# Tuning a helical minibinder against a Propionispira protein

The starting design was a 63-residue minibinder that laid two helices against a mostly helical surface of its target, a tetratricopeptide repeat-containing protein from Propionispira. All structures and binding effects described here were computed rather than measured.

Target sequence, possibly one domain of the protein: MFFWNNNKKKQEVPVIEKVEVADIEKLKEKIECLETDLTAALGKDRIACLNALGSAYMEIQDTEQAIHYYEISLEEDTVFGKACTDLMSLYNIKRREAAVAKDDEQLQLYLNKIDNLMQTTKTIMRKV

Starting design: MSREERERTERLIRLLEVAIRDVIEIIRDIVRSGRYSREELRKVLDFLAYLLREKRRARRRLR

Co-folded model of the target and the binder:
């Protein structure tokens, strides 16, 4: 009896595919709802909506859209929070991709974004 | 310390822990890539040290 061979491929693949597809579709539905809500959202509700969009796009691994919404959130509400910590991770993903691709322009761009984010974080935290 | 101040401090510590993890990953990836300047690495290392000091400060407020 091959315990590894018997239970790994044939039974788990269909279950994993079904769960992954359903999870992705739920995230896409969530994103559509959030983008609709954003059109009318103001103040703290707008910031929450922007952060939720950033998070949802991270979950579907759309790094560029996650950066887009988190940068808007941080520009409109400059606080040390989820937008800062997630942007740090997202910028490093883009930096790593640029390094692998030997794209010096993109590498320098995201190194600069990381540096600016570090400076912004220090400025925020000095304000008590 | 008020209940609100304690809760705010605890949230700050959790955010600092996430930020510290993120910065450690940046350092690790920069070093492994071999495509970095000494100045770039120094900036990120200095920021890690800063975050660690802020976390220690926040923890002392909870004691």
């Amino acid at each position: 009896m091959f315990f590894w061979n018997n239970n790994k491929k044939k039974q788990e693949v269909p279950v994993i595919e079904k769960v992954e597809v359903a999870d992705i579709e739920k995230l896409k539905e969530k994103i559509e709802c959030l983008e609709t809500d954003l059109t009318a959202a103001l103040g703290k509700d707008r910031i929450a909506c922007l952060n939720a969009l950033g998070s949802a796009y991270m979950e579907i691994q759309d790094t560029e859209q996650a950066i887009h919404y988190y940068e808007i959130s941080l520009e409109e509400d400059t606080v040390f929070g989820k937008a800062c910590t997630d942007l740090m991770s997202l910028y490093n993903i883009k930096r790593r991709e640029a390094a692998v691709a030997k794209d010096d322009e993109q590498l320098q761009l995201y190194l600069n974004k990381i540096d600016n984010l570090m400076q912004t974080t220090k400025t925020i935290m000095r304000k008590v | 310390m008020s209940r609100e101040e304690r809760e705010r401090t605890e949230r700050l510590i959790r955010l600092l822990e996430v930020a510290i993890r993120d910065v450690i990953e940046i350092i690790r990836d920069i070093v492994r890539s071999g495509r970095y300047s000494r100045e770039e690495l120094r900036k990120v290392l200095d920021f890690l040290a800063y975050l660690l000091r802020e976390k220690r400060r926040a923890r002392r407020r909870l004691r």

On the binder's first helix, Leu12, Leu15, Leu16 and Ala19 gathered around target Phe80. Farther along, binder Ile26 met target Met88, Asn92 and Ile114, while binder Asp29 made polar contacts with target Asn92 and Arg96. The connecting loop reached target Asp104, and the second helix set its Phe47 and Tyr50 against the target stretch from Met118 to Met125. All mutations below were made in the binder.

## Trial 1: Arg35→Lys and Glu40→Asp

The variant with Arg35→Lys and Glu40→Asp was predicted to lose much of the starting design's affinity and was dropped. Arg35 had rested on target Ala99 and formed a salt bridge with target Asp104, whereas Lys35 held no lasting contact. Asp40 only grazed target Leu111, where Glu40 had packed. Both charges were conserved, so reach and shape probably mattered.

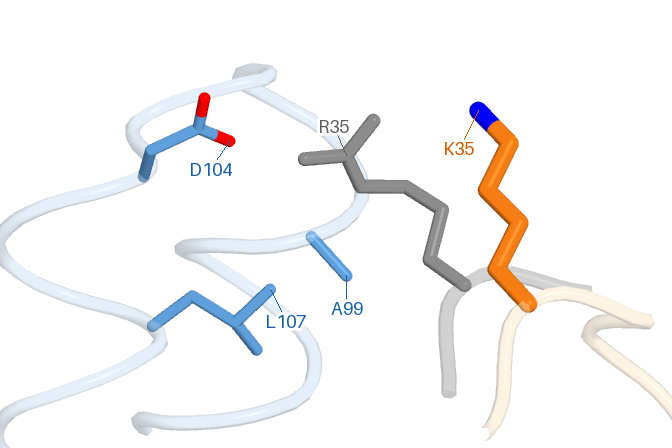
Arg35→Lys, with the old side chain in gray, the new one in orange, and target Ala99, Asp104 and Leu107 in blue. In every panel, a dashed line is a polar contact in that particular model; the text goes by what most predictions agree on, which may be fewer bonds.

## Trial 2: Glu40→Lys and Phe47→Met

Built from the starting design, the Glu40→Lys and Phe47→Met variant was modelled as by far the weaker binder and was discarded. Lys40 gained a hydrogen bond to the backbone of target Leu111 and a salt bridge with target Asp115. Met47 kept the ring's target partners, Met118, Thr121 and Lys122, but binder Asp29 lost its hydrogen bond. Flexible methionine may have replaced the rigid ring poorly, though neither mutation was isolated.

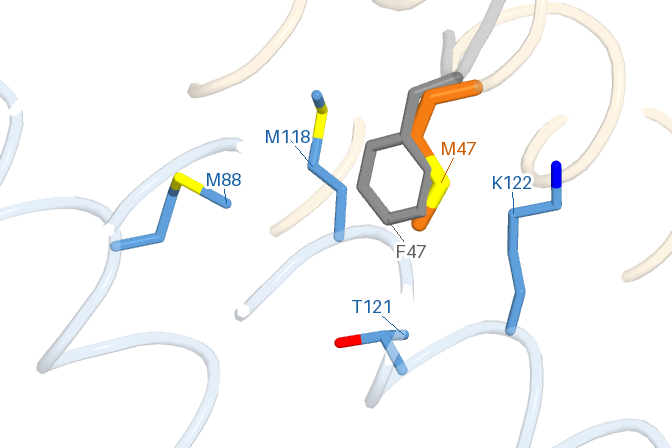
Phe47→Met among target Met88, Met118, Thr121 and Lys122.

## Trial 3: Asp29→Ile

The binder was changed by Asp29→Ile, and what followed was a severe impairment of predicted binding. Aspartate had hydrogen-bonded to target Asn92 and paired with target Arg96, and an isoleucine side chain can do neither. That was a plausible cause, although the variant could not be placed reliably on the target. Asp29 stayed.

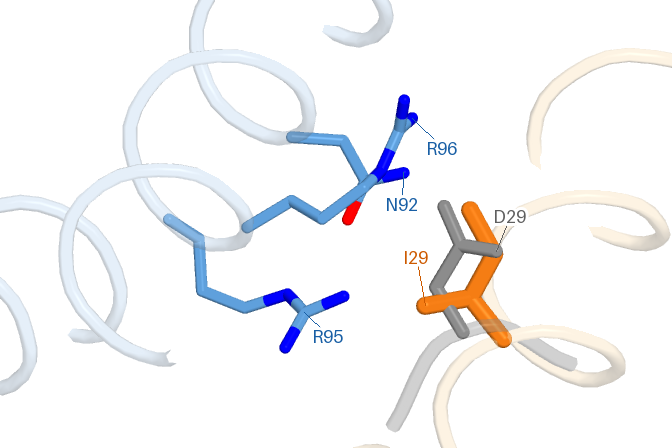
Asp29→Ile beside target Asn92, Arg95 and Arg96.

## Trial 4: Leu15→His and Leu16→Trp

The Leu15→His and Leu16→Trp mutant was classified by prediction as strongly affinity-reducing and was set aside. Both leucines had touched target Phe80, with Leu15 also meeting target Gly81 and Leu16 target Met125. The mutant's position was too uncertain to assign contacts. Histidine's polarity, tryptophan's bulk or both could have disturbed this nonpolar cluster.

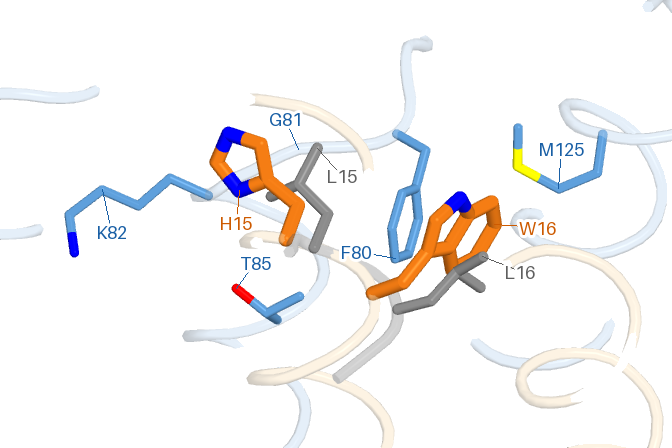
Leu15→His and Leu16→Trp near target Phe80, Gly81 and Met125.

## Trial 5: Val18→Ala and Arg32→Glu

After Val18→Ala and Arg32→Glu, the binder was expected to bind tighter, and it became the best design so far. Ala18 still lay against target Thr85, and binder Asp22 picked up target Ser89. Position 32 had no stable target contact before or after. A smaller residue at 18 may have eased the fit, or the charge reversal may have suited the target's arginines at a distance.

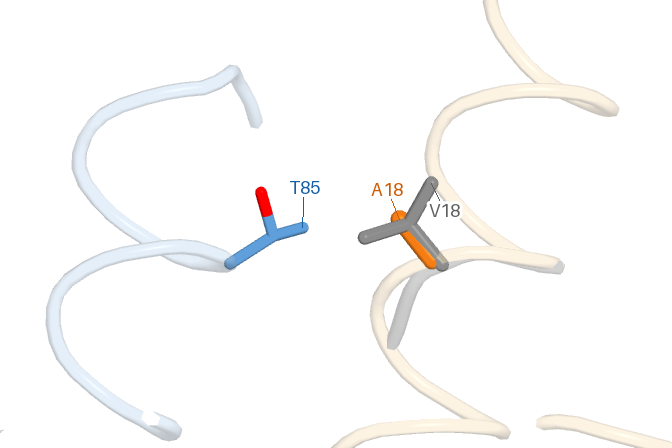
Val18→Ala next to target Thr85.

## Trial 6: Asp22→Ala

Where Asp22→Ala was made, predicted affinity climbed, and the mutation was carried forward. Aspartate had pressed against target Met88 and Ser89, while alanine only brushed them and target Thr85. A carboxylate is costly to shield from water without a compensating partner, so removing it may have been worth more than the packing it supplied.

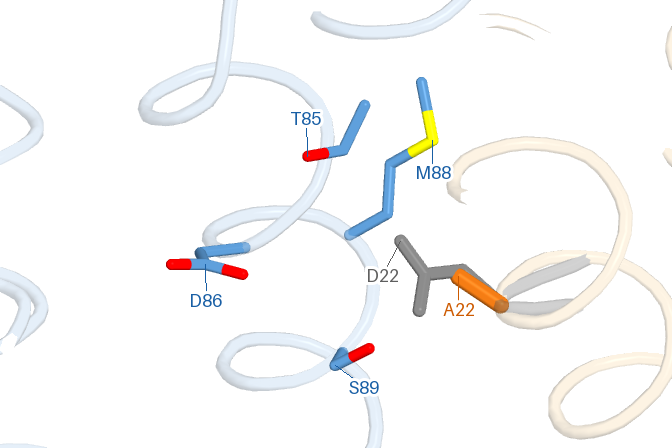
Asp22→Ala facing target Thr85, Asp86, Met88 and Ser89.

## Trial 7: Ile30→Gln and Phe47→Trp

The variant with Ile30→Gln and Phe47→Trp was predicted to lose a great deal of affinity and was not kept. Gln30 scarcely reached target Arg95, on which isoleucine had rested. Trp47 kept target Met118 and added Ile114 but gave up Met88, Thr121 and Lys122. Binder Lys43 also lost its salt bridge with target Asp115, and binder Val44 left target Met118, suggesting that the larger ring may have displaced the second helix.

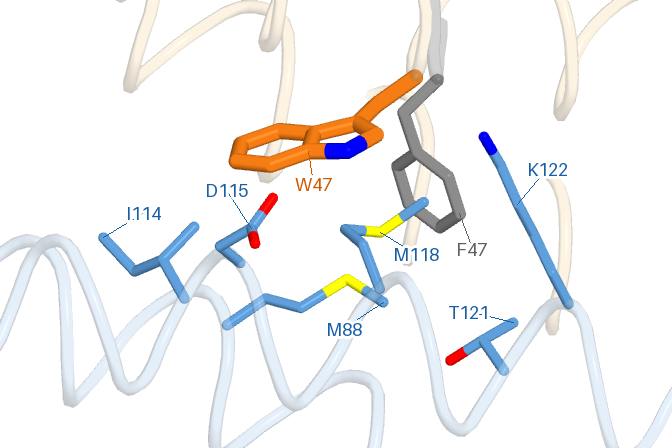
Phe47→Trp with target Met88, Ile114, Asp115, Met118, Thr121 and Lys122.

## Trial 8: Ile26→Phe

The Ile26→Phe variant, built from the best design so far, was computed to be much the weaker binder. Phenylalanine retained target Asn92 and Ile114 and added target Arg95 and Leu111, so the contacts alone did not explain the loss. The ring may have been too bulky for the space. Ile26 remained.

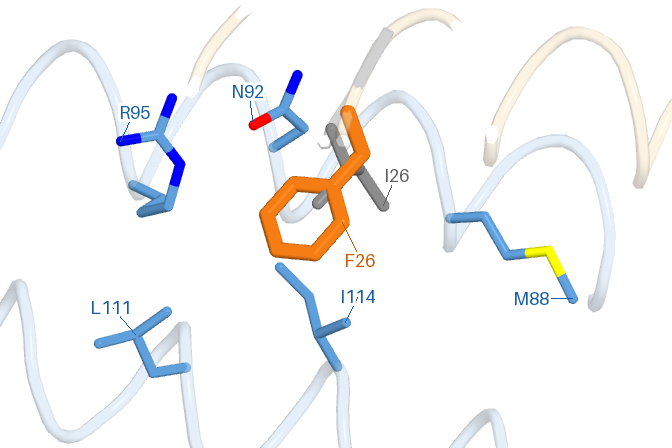
Ile26→Phe amid target Met88, Asn92, Arg95, Leu111 and Ile114.

## Trial 9: Leu15→His and Lys55→Arg

Changing the binder by Leu15→His and Lys55→Arg had no net effect on predicted binding, and neither was adopted. His15 sat on target Phe80 and Gly81 as leucine had, and neither residue at 55 engaged the target consistently. This apparent tolerance of histidine made Trp16 the likelier problem in trial 4.

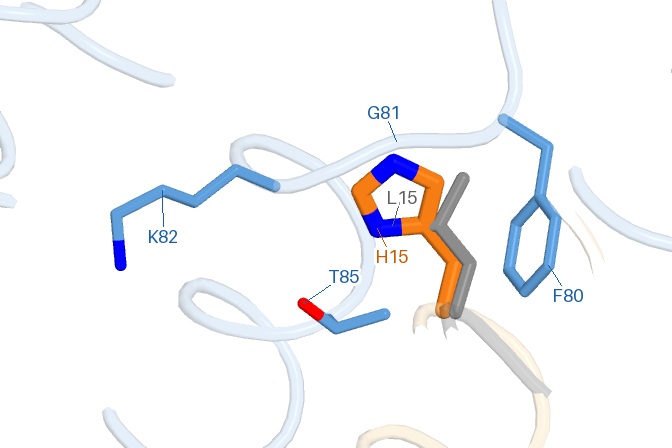
Leu15→His by target Phe80, Gly81, Lys82 and Thr85.

## Trial 10: Ala19→Val and Asp29→Asn

The Ala19→Val and Asp29→Asn mutant was classed as affinity-neutral in the predictions and was left behind. Val19 kept alanine's contacts with target Phe80 and Met88. Asn29 gave up salt bridges with target Arg95 and Arg96 but hydrogen-bonded to target Asn92 and Arg96. Together with trial 3, this suggested that hydrogen bonding mattered more here than charge.

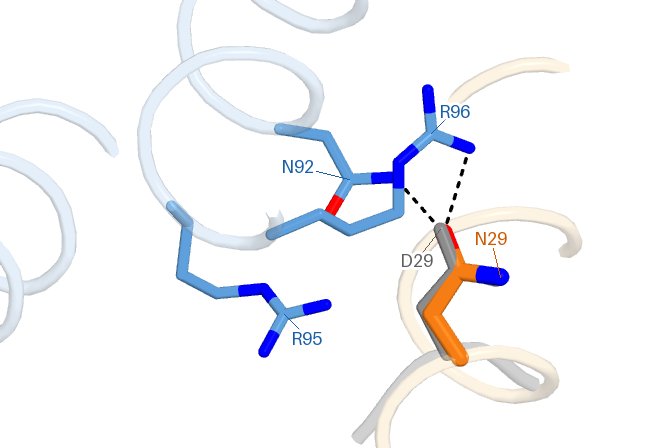
Asp29→Asn opposite target Asn92, Arg95 and Arg96.

## Trial 11: Ala19→Gly and Ile26→Thr

After Ala19→Gly and Ile26→Thr, the binder was expected to bind more loosely, and the pair was rejected. Gly19 lost target Phe80 and Met88, while Thr26 kept target Asn92 but lost Ile114. Both mutations removed nonpolar surface, and glycine also tends to destabilize helices, so either could have contributed.

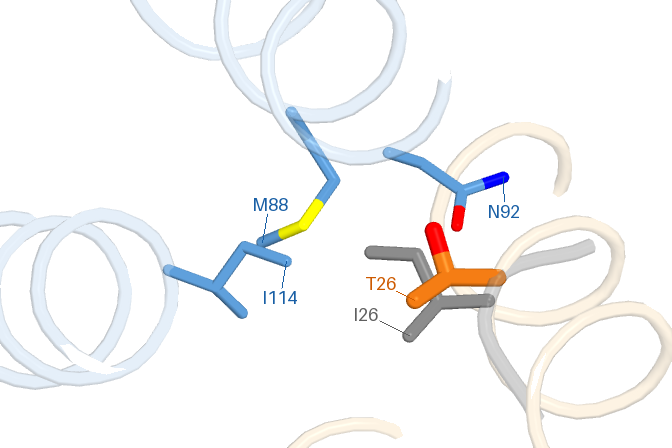
Ile26→Thr near target Met88, Asn92 and Ile114.

## Trial 12: Leu15→Ile and Val44→Met

Where Leu15→Ile and Val44→Met were made, computed affinity was preserved. Ile15 kept target Phe80 and Gly81, and Met44 added target Ile114 to valine's contact with target Met118. Both sites seemed to accept another nonpolar shape without clear benefit, and the best design so far stood.

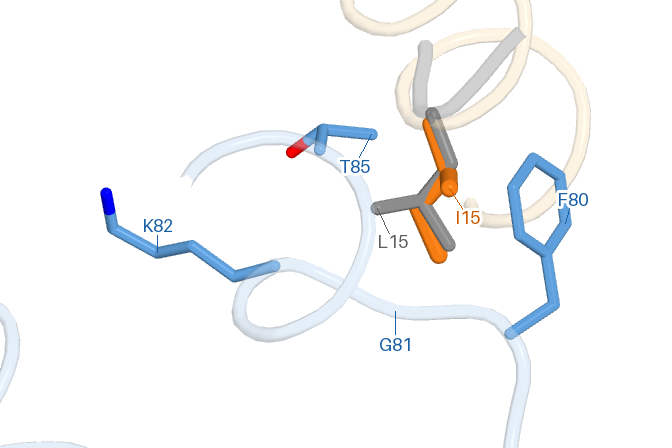
Leu15→Ile alongside target Phe80, Gly81, Lys82 and Thr85.

## Trial 13: Ala22→Arg

The Ala22→Arg variant was predicted to keep the affinity of the best design so far. Arginine lay along target Met88 and Ser89, which alanine had only skimmed. Since a long, positive side chain was tolerated, the earlier drawback of aspartate was probably its negative charge rather than its size. Ala22 was retained.

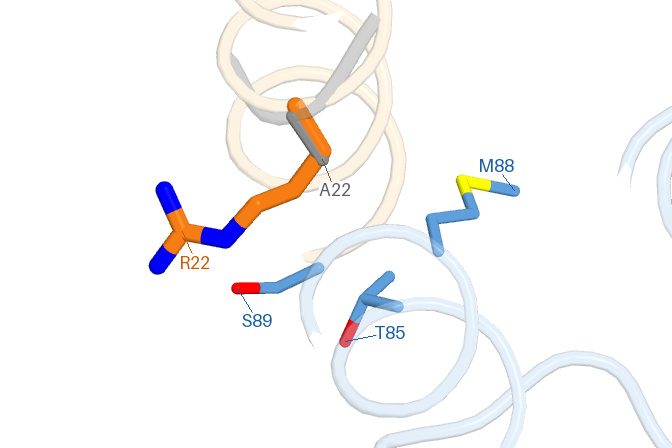
Ala22→Arg beside target Thr85, Met88 and Ser89.

## Trial 14: Tyr50→Val

Made from the best design so far, the Tyr50→Val variant was modelled as a far weaker binder and was abandoned. Tyrosine had spanned target Lys122 and Met125, but valine reached only Lys122. Binder Leu51 picked up target Met125, while binder Ile26 lost target Ile114. A short, branched side chain apparently could not replace the ring's broad surface.

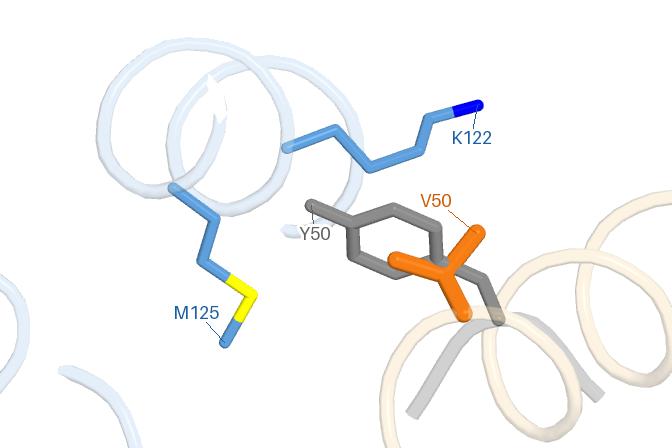
Tyr50→Val facing target Lys122 and Met125.

## Trial 15: Ile30→Met and Glu54→Lys

The binder was changed by Ile30→Met and Glu54→Lys, and predicted binding was enhanced, so both were carried forward. Position 30 still rested on target Arg95 and position 54 on target Met125, while binder Arg35 gained packing against target Ala99. Flexible methionine may have let the loop settle, but such similar contacts did not reveal which mutation helped.

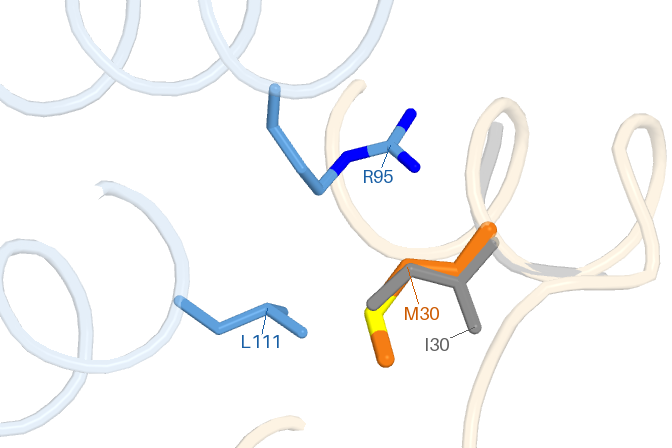
Ile30→Met with target Arg95 and Leu111.

## Trial 16: Leu45→Lys and Tyr50→Phe

For the Leu45→Lys and Tyr50→Phe mutant, the computed classification was affinity-neutral, and it was not taken up. Position 45 had no regular target partner either way, and Phe50 kept target Lys122 and Met125. Shifts elsewhere may have cancelled out: binder Asp29 and Tyr36 gained polar contacts with target Arg95, while binder Ile26, Met30 and Arg35 each lost some packing.

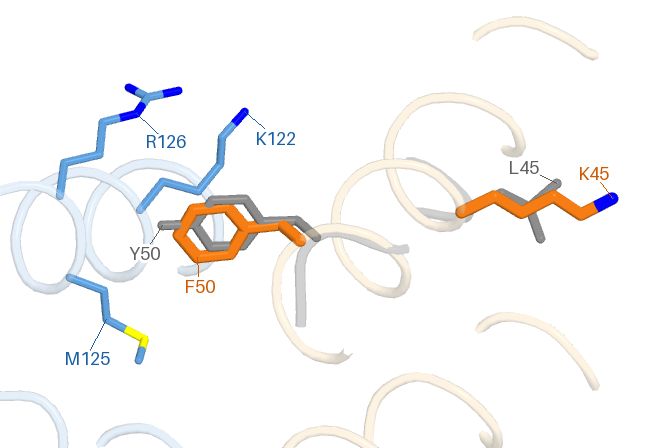
Tyr50→Phe and Leu45→Lys, shown with target Lys122, Met125 and Arg126.

## Trial 17: Ser33→Thr and Tyr50→Phe

After Ser33→Thr and Tyr50→Phe, the binder was expected to bind about as before, and neither was kept. Thr33 settled against target Ala99, which serine had hardly reached. Phe50 again covered target Lys122 and Met125, suggesting that tyrosine's ring mattered and its hydroxyl was dispensable.

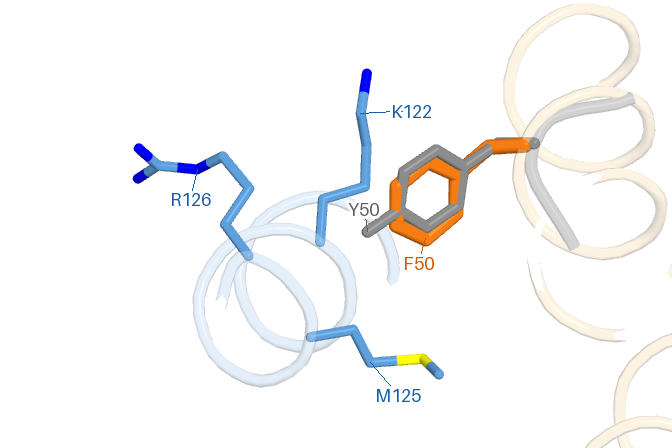
Tyr50→Phe next to target Lys122, Met125 and Arg126.

## Trial 18: Val44→Asp and Phe47→Ile

Where Val44→Asp and Phe47→Ile were made, predicted affinity fell sharply, and both were discarded. Asp44 nearly lost valine's contact with target Met118. Ile47 held target Met118 and Lys122 but no longer reached Met88 or Thr121. A charge beside a nonpolar patch and the missing ring were both plausible causes.

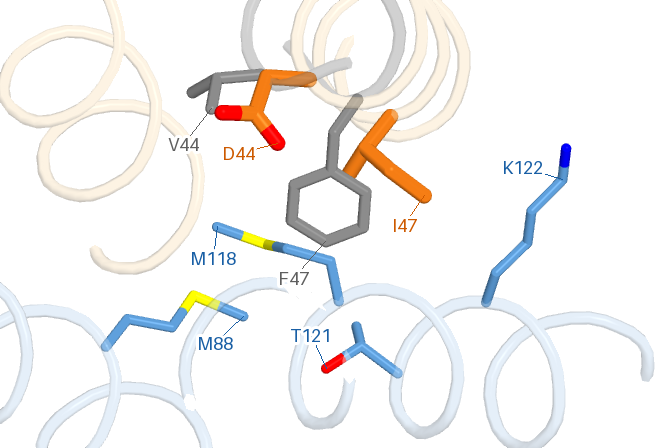
Phe47→Ile and Val44→Asp near target Met88, Met118, Thr121 and Lys122.

## The resulting design

The overall best was the design from trial 15, carrying Val18→Ala, Asp22→Ala, Ile30→Met, Arg32→Glu and Glu54→Lys. It was predicted to bind far better than the start, and its interface was modelled with confidence.

Final design: MSREERERTERLIRLLEAAIRAVIEIIRDMVESGRYSREELRKVLDFLAYLLRKKRRARRRLR

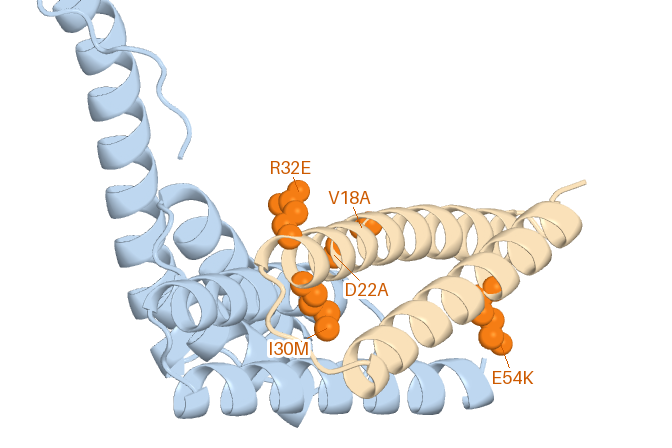
The final complex, with the target in pale blue, the binder in pale orange and side chains that differ from the start as orange spheres.

## What this target wants from a binder

The predictions favored preserving the binder's nonpolar face: leucines at 12 and 16 and alanine or valine at 19 against target Phe80, isoleucine at 26 by target Ile114, and valine or methionine at 44 on target Met118. They also favored phenylalanine at 47 and either tyrosine or phenylalanine at 50. Position 15 was more permissive.

Around that face, the preferred designs had a hydrogen-bonding aspartate or asparagine at 29, with binder Arg35 and Lys43 paired to target Asp104 and Asp115. Removing the aspartate at 22 was the only gain traced to a single mutation, and alanine and arginine served about equally there. Ala18 with Glu32, and Met30 with Lys54, were favored as pairs.

The predictions argued against phenylalanine at 26, isoleucine at 29 and valine at 50. Paired mutations also cast suspicion on tryptophan at 16, glycine at 19, threonine at 26, lysine at 35, aspartate at 44 and every replacement tried at 40 or 47. Overall, they appeared to reward fitting shape and polarity more than added contacts.